The target is a YdhG-like domain-containing protein from Rhodobacterales, possibly a single domain of it. Its binding site is made mostly of loops and strands, with exposed aromatic rings set among positively charged side chains.

Target sequence: MAISGVEQDAIIERLDGIIRQAVPEVETLPKYGGTLYTLRPSEKEGQFCGIFPYKDHVQIAFSNGTALEDPKRVLSGTGKFRRHINFSDLQAIPPETLAELIVDAVQYSRSQDAKLLKRDIGPAPHNGPLGRAKNAPF

Starting minibinder, 76 residues: MIEITDADIDDLNNDGPFPFADRQEARDALLVVFSGDEAARARLAAERFDFDSPSMQEDMEEMKRRVLRNRARRAQ

Predicted complex (target, then binder):
Amino acid sequence: MAISGVEQDAIIERLDGIIRQAVPEVETLPKYGGTLYTLRPSEKEGQFCGIFPYKDHVQIAFSNGTALEDPKRVLSGTGKFRRHINFSDLQAIPPETLAELIVDAVQYSRSQDAKLLKRDIGPAPHNGPLGRAKNAPF
Amino acid sequence: MIEITDADIDDLNNDGPFPFADRQEARDALLVVFSGDEAARARLAAERFDFDSPSMQEDMEEMKRRVLRNRARRAQ
Repeated sequence: MAISGVEQDAIIERLDGIIRQAVPEVETLPKYGGTLYTLRPSEKEGQFCGIFPYKDHVQIAFSNGTALEDPKRVLSGTGKFRRHINFSDLQAIPPETLAELIVDAVQYSRSQDAKLLKRDIGPAPHNGPLGRAKNAPF
Repeated sequence: MIEITDADIDDLNNDGPFPFADRQEARDALLVVFSGDEAARARLAAERFDFDSPSMQEDMEEMKRRVLRNRARRAQ
């Protein structure tokens, strides 16, 4: 069942606020009927998530969601890299869980920039040991 | 003859933004941009894709170019 434009906007604003609080210097691109969130707008590796309004929900999607730790099992999707969460109710948004996912997604995106600058474009996605070493203390 | 393959979808997932919830949504989008498939267009519009919007048209033309570049690379 469709949600109203007012309900969509409220969810979008809440998700946008969580992203911007976690990543104050984030940049955005209006693309594909939604908003892409990026550390560097001209490079695909900078794009770490997006918000896409659907008829029945608002989706937040993580470009490399398979590389993120998801101990509460909130991520959905069957893609090779992409995972998402759908929200149809403002009160269902878990701000602390999302902030942790967003920080992890940003950290992963930054680790991919270093690899791209040093070496060729290995196809190697997903299960990056690099994230674990960088996440150990915190 | 232009068939949309799993490799086309996989390469889009690897080379840049992938704004589709699943493989069928991606396949429908490619059917629209390569063949003008009206049933796929209607299914996508029912979810969130407005192919009448100039910005969506521009984004989908870029997606078409990505598919063509990836096909050329695979043929090498």

On the target, Y32, F52, Y54 and F81 offer rings to pack against, while K31, K44, K55, K80 and R82 supply the charge. The binder meets them with the end of its first helix, the loop that follows, and residues in and around its other three helices. None of these binders has been made or tested, so every structure and binding effect is a prediction. Each design is compared with the parent sequence, meaning the best one so far.

We begin with P to A at position 19, F to A at position 20 and A to S at position 46. Think of this set as a large downgrade to predicted binding. In the parent's first loop, P19 rests against the target's Y32 and F52, and the backbone of F20 hydrogen-bonds to the target's R82. A46, in helix 3, is peripheral. Alanine offers less surface and lacks proline's rigidity, which may unsettle the loop, but the variant has no reliable pose to inspect.

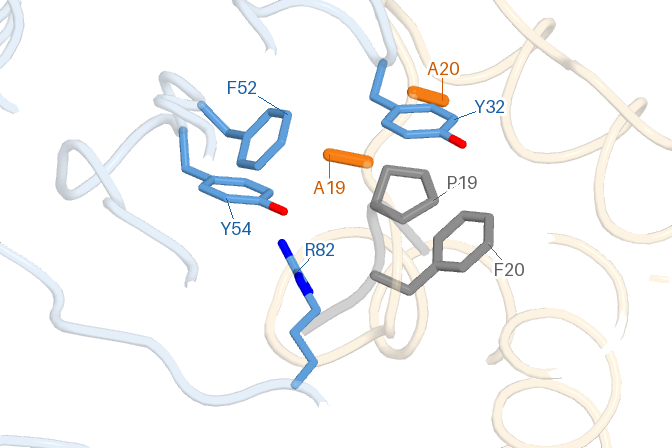
P to A at position 19 and F to A at position 20 near the target's Y32, F52, Y54 and R82, with old side chains gray, new ones orange and target residues blue. Here and below, any dashes link polar atoms that lie close in one sampled model; a bond that most other predictions lack is treated as absent in the text.

Next comes P to Y at position 17. This variant is predicted to be a worse binder than the parent sequence. The proline lies against the target's Y32 and L36, whereas the tyrosine leans on the target's K44. Binder N14 gains contact with target K80, but binder F20 loses its bond to R82 and binder E47 stops packing on Y54. The bulky ring probably disturbs how the loop sits.

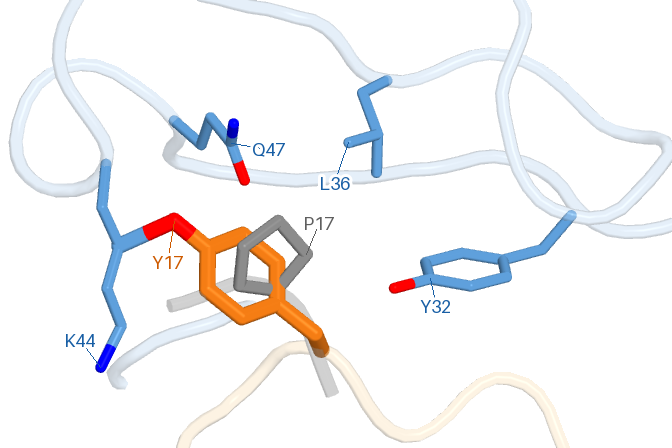
P to Y at position 17, with the target's Y32, L36, K44 and Q47.

Now take D to F at position 15, G to S at position 16 and E to A at position 47. Following these mutations, the binder is expected to bind much more weakly. The two loop residues only graze the target's K44 in the parent, while E47 packs against target Y54 and pairs backbone to backbone with target K55. Alanine would shrink that packing surface, though without a dependable pose we cannot assign blame.

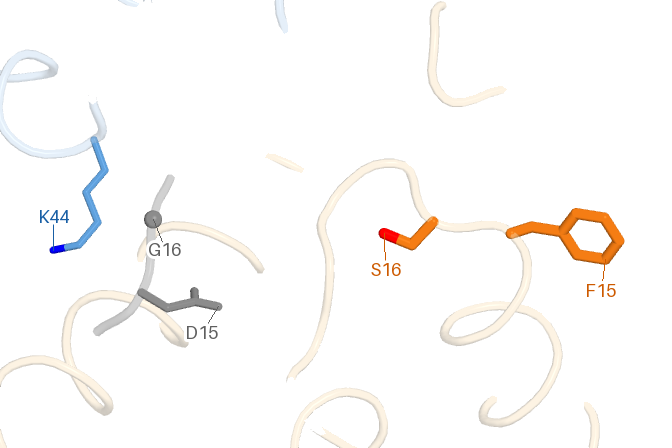
D to F at position 15 and G to S at position 16, laid onto the parent's pose near the target's K44.

Consider P to F at position 19, E to P at position 25 and R to A at position 66. For predicted binding, the combination is very harmful, and no convincing complex emerges. Phenylalanine may be too large for proline's place against the target's Y32 and F52. In helix 2, proline cannot reproduce the hydrogen bond from E25 to target Y54 and may distort the helix. R66 has little contact to lose.

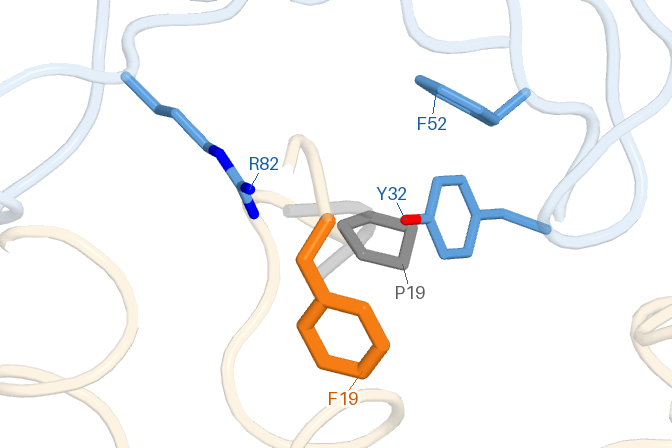
P to F at position 19, with the target's Y32, F52 and R82.

Another design combines F to K at position 18, A to Q at position 21 and D to E at position 59. Its predicted engagement with the target fades sharply, leaving its placement uncertain. In the parent's helix 4, D59 forms a salt bridge with target K31 and hydrogen-bonds to the backbone of target Y32. Glutamate keeps the charge but may overreach. The loop mutations are suspects too, since they put a positive charge and a longer side chain near the target's R82.

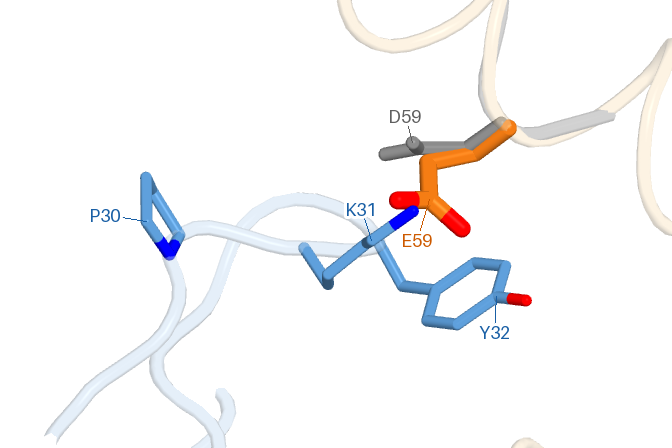
D to E at position 59, laid onto the parent's pose beside the target's P30, K31 and Y32.

We turn to A to S at position 21. Think of it as an upgrade to predicted binding. The alanine sits near the target's Y54, Q59, R82 and H84 but hardly engages them. Serine hydrogen-bonds to Y54 and Q59, probably because its hydroxyl reaches these polar partners while adding little bulk. This design becomes the parent sequence.

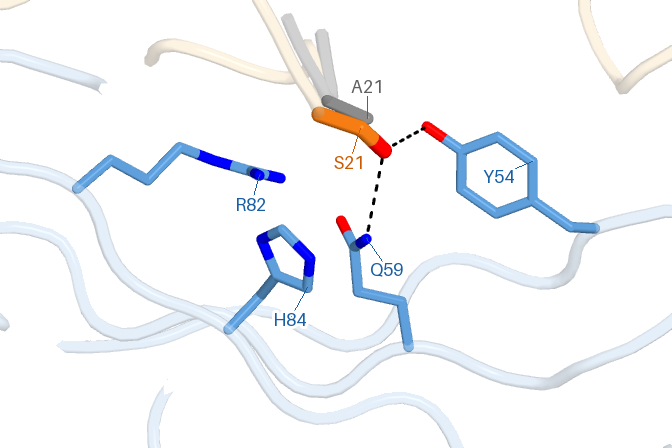
A to S at position 21, among the target's Y54, Q59, R82 and H84.

The next mutations are N to V at position 13, E to M at position 47 and L to M at position 68. The variant is modelled as a far worse binder than the parent sequence. Position 13 gives up its packing on target F81, and M47 keeps neither the packing on target Y54 nor the backbone pairing with target K55. Position 68 stays clear of the target. The binder shifts: its P19 gains a backbone bond to Y54, but its R48 leaves F52 and its R66 approaches the like-charged K44 of the target.

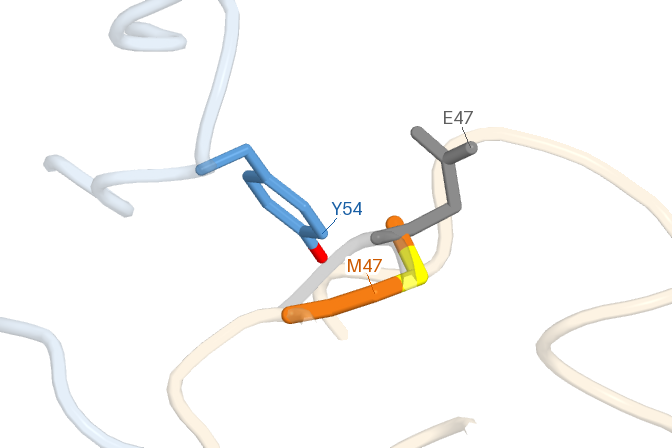
E to M at position 47, beside the target's Y54.

Now try N to F at position 13, P to G at position 17 and R to E at position 66. Following these mutations, the binder is predicted to bind more strongly. F13 trades the target's F81 for its T78 and G79, a loop surface that may suit a flat ring. G17 gives up proline's packing, and E66 only brushes target K44, although its charge suits that neighbor. Binder N14 now hydrogen-bonds to the backbone of target K80, and binder D15 forms a salt bridge with K44. These gains apparently outweigh losses elsewhere, including the bond from binder F20 to target R82. All three mutations enter the parent sequence, with no way to divide the credit.

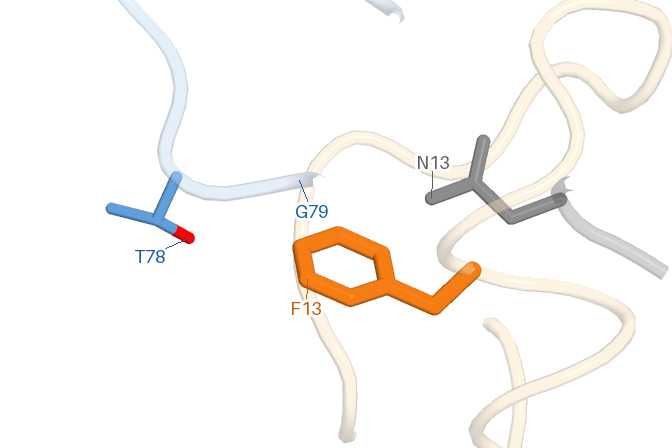
N to F at position 13 by the target's T78 and G79, with the old binder laid onto the new pose.

Take D to S at position 15, F to S at position 18 and S to D at position 55. For binding, the computed effect is severely harmful, with no trustworthy pose. Serine cannot keep the salt bridge from D15 to target K44, and it removes the F18 ring that lies against target Y32. The binder's S55 has no stable contact. Any of the three, or their combination, could be responsible.

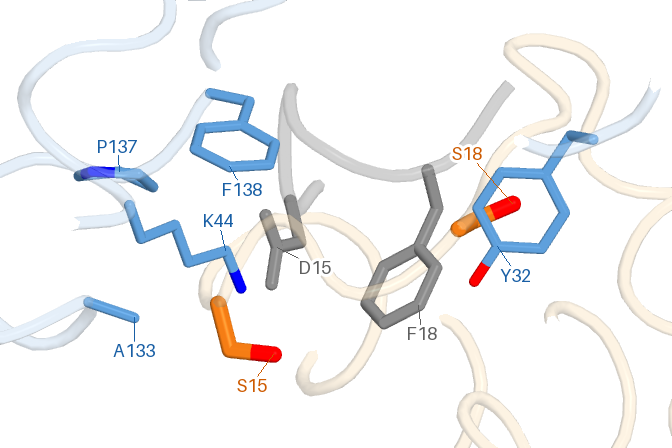
F to S at position 18 and D to S at position 15, laid onto the parent's pose with the target's Y32, K44, A133, P137 and F138.

Here D to S at position 15 comes with Q to E at position 24 and M to N at position 56. Predicted engagement drops steeply, and the binder finds no settled position. Besides removing the charge that pairs with target K44, the design replaces M56, which packs against target Y32, with a shorter, polar residue that probably covers the ring poorly. Q24 makes no lasting contact in the parent.

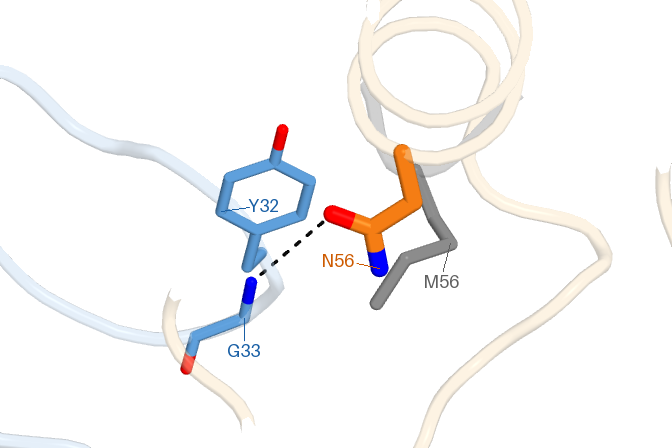
M to N at position 56, with the target's Y32 and G33.

Next are R to K at position 48, E to W at position 62 and R to Y at position 73. Think of them as a major downgrade to predicted binding. The parent's R48, in the loop after helix 3, lies along the target's F52, P53 and Y54 and hydrogen-bonds to the backbone of Y32. Lysine keeps the charge but lacks the flat guanidinium group that may allow this fit. Tryptophan cannot replace the salt bridge from E62 to target K31, while R73 lies outside the interface. No reliable pose is available to check these explanations.

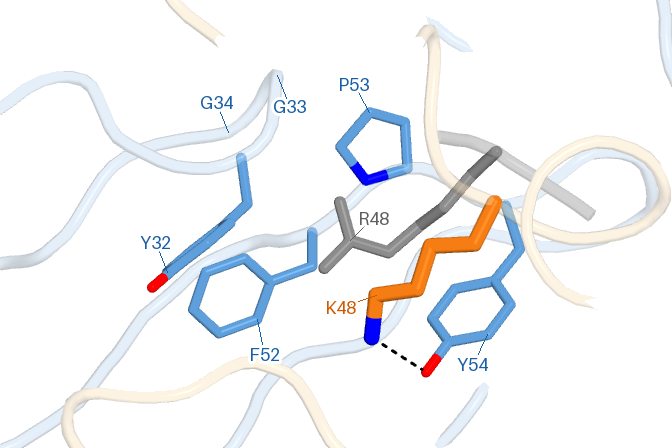
R to K at position 48, with the target's Y32, G33, G34, F52, P53 and Y54.

Consider E to M at position 25, A to I at position 46 and D to H at position 59. This variant is expected to be a much worse binder than the parent sequence, and it cannot be placed with confidence. Methionine gives up the hydrogen bond to target Y54, and histidine removes a negative charge beside target K31. Isoleucine adds bulk where alanine just skims target K55. Losing the two acidic residues is a plausible cause.

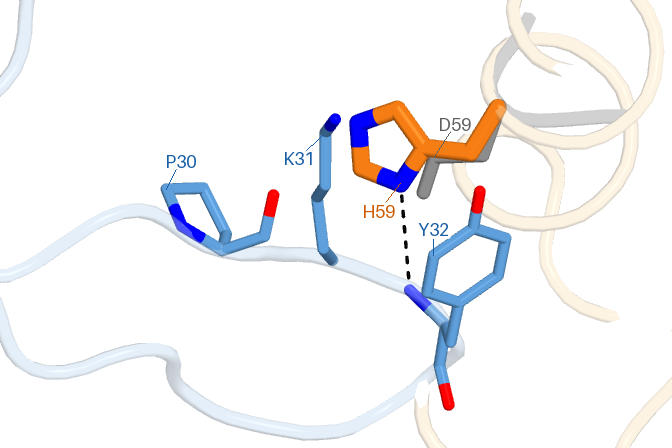
D to H at position 59, with the target's P30, K31 and Y32.

Now D to S at position 15 is made alone. Following this mutation, modelled binding is weaker. The short, neutral serine scarcely reaches target K44, so the salt bridge disappears, and new packing of binder N14 on target F81 does not compensate. This suggests that the charge pair matters. The loss is smaller than in either triple design containing this mutation, so its companions probably contribute there.

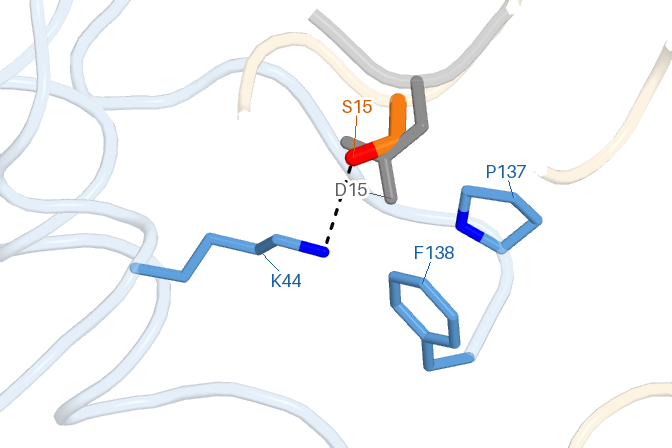
D to S at position 15, with the target's K44, P137 and F138.

Another design has G to M at position 17, F to W at position 18 and F to Y at position 20. For predicted binding, these are strongly harmful. M17 and Y20 make only glancing contacts. W18 still lies against target Y32 but loses the backbone bond to target R82, and binder F13 comes away from target T78. Three larger side chains may crowd the loop, though the contacts only partly explain so large a loss.

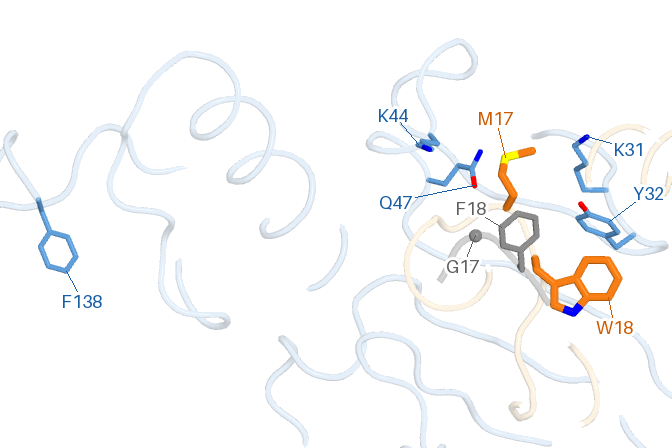
G to M at position 17 and F to W at position 18, with the target's K31, Y32, K44, Q47 and F138.

We next combine F to Q at position 20, A to M at position 46 and M to L at position 56. Computed engagement falls away sharply, and no credible pose remains. F20 and A46 have little contact with the target in the parent, so their contacts do not explain this. Branched leucine may fit target Y32 less well than flexible methionine, or the mutations may alter the binder's own shape.

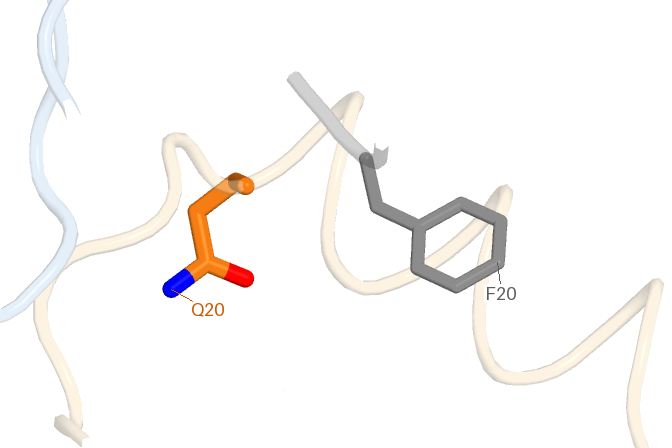
F to Q at position 20, laid onto the parent's pose, with no target residue close enough to draw.

Now take G to P at position 16, F to S at position 18 and A to E at position 45. Think of this set as a large upgrade to predicted binding. Where glycine hardly meets the target, P16 packs against its S63 and F81 and makes a backbone hydrogen bond to S63, perhaps also stiffening the loop. S18 gives up the packing on target Y32 but keeps its backbone bond to target R82, and binder F20 regains its own. E45, previously an alanine out of contact, adds a backbone hydrogen bond with target K55. All three are kept, though none is tested alone. Serine at position 18 also appears in an earlier, much weaker design, so a mutation cannot be judged by one combination.

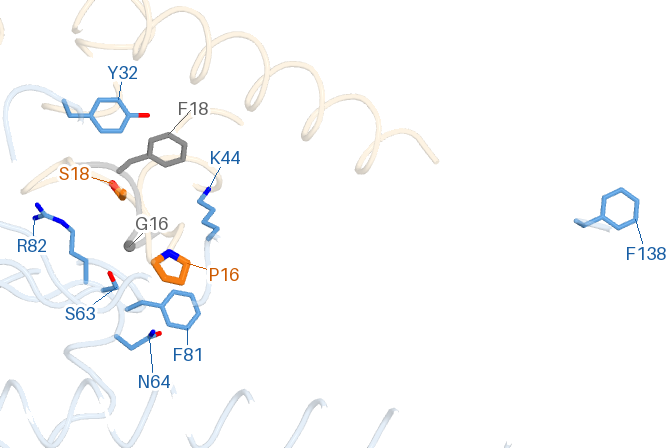
G to P at position 16 and F to S at position 18, with the target's Y32, K44, S63, N64, F81, R82 and F138.

This design is the best overall, with a confidently modelled interface and far better predicted binding than the start. It carries the new residues F13, P16, G17, S18, S21, E45 and E66.

Its sequence: MIEITDADIDDLFNDPGSPFSDRQEARDALLVVFSGDEAARARLEAERFDFDSPSMQEDMEEMKREVLRNRARRAQ

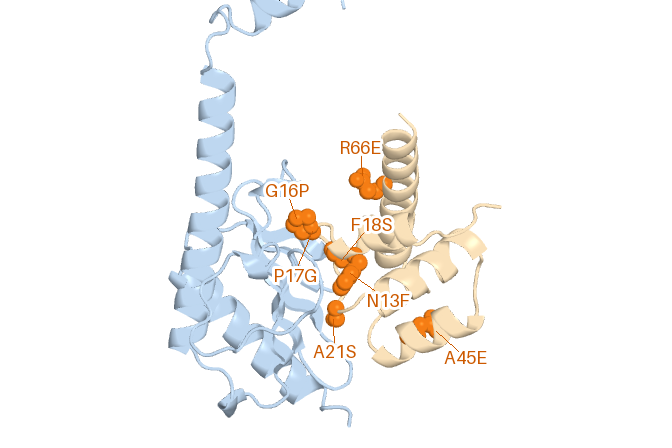
The whole final complex, with the target pale blue, the binder pale orange and side chains that differ from the start as orange spheres.

The predictions favor a binder whose first loop fits closely along the target, with backbone hydrogen bonds from positions 18 to 20 to the target's R82. The clearest side-chain preferences, each shown by a single mutation, are a small hydroxyl at position 21 for target Y54 and Q59, a negative charge at position 15 for target K44, and no bulky ring at position 17. As parts of combinations, the predictions also favor an aromatic ring at position 13 against target T78 and G79, proline at 16 against S63 and F81, and glutamate at 45 near K55.

The remaining preferences are inferred from contacts and from designs with several mutations. The binder's P19, R48 and M56 supply packing around the target's Y32 and F52. Its E25 and E47 hold the target's Y54, and its D59 and E62 place negative charge beside the target's K31. The predictions argue against enlarging positions 17 to 20, stripping away these acidic residues, or assuming that a similar side chain will serve at positions 48, 56 and 59.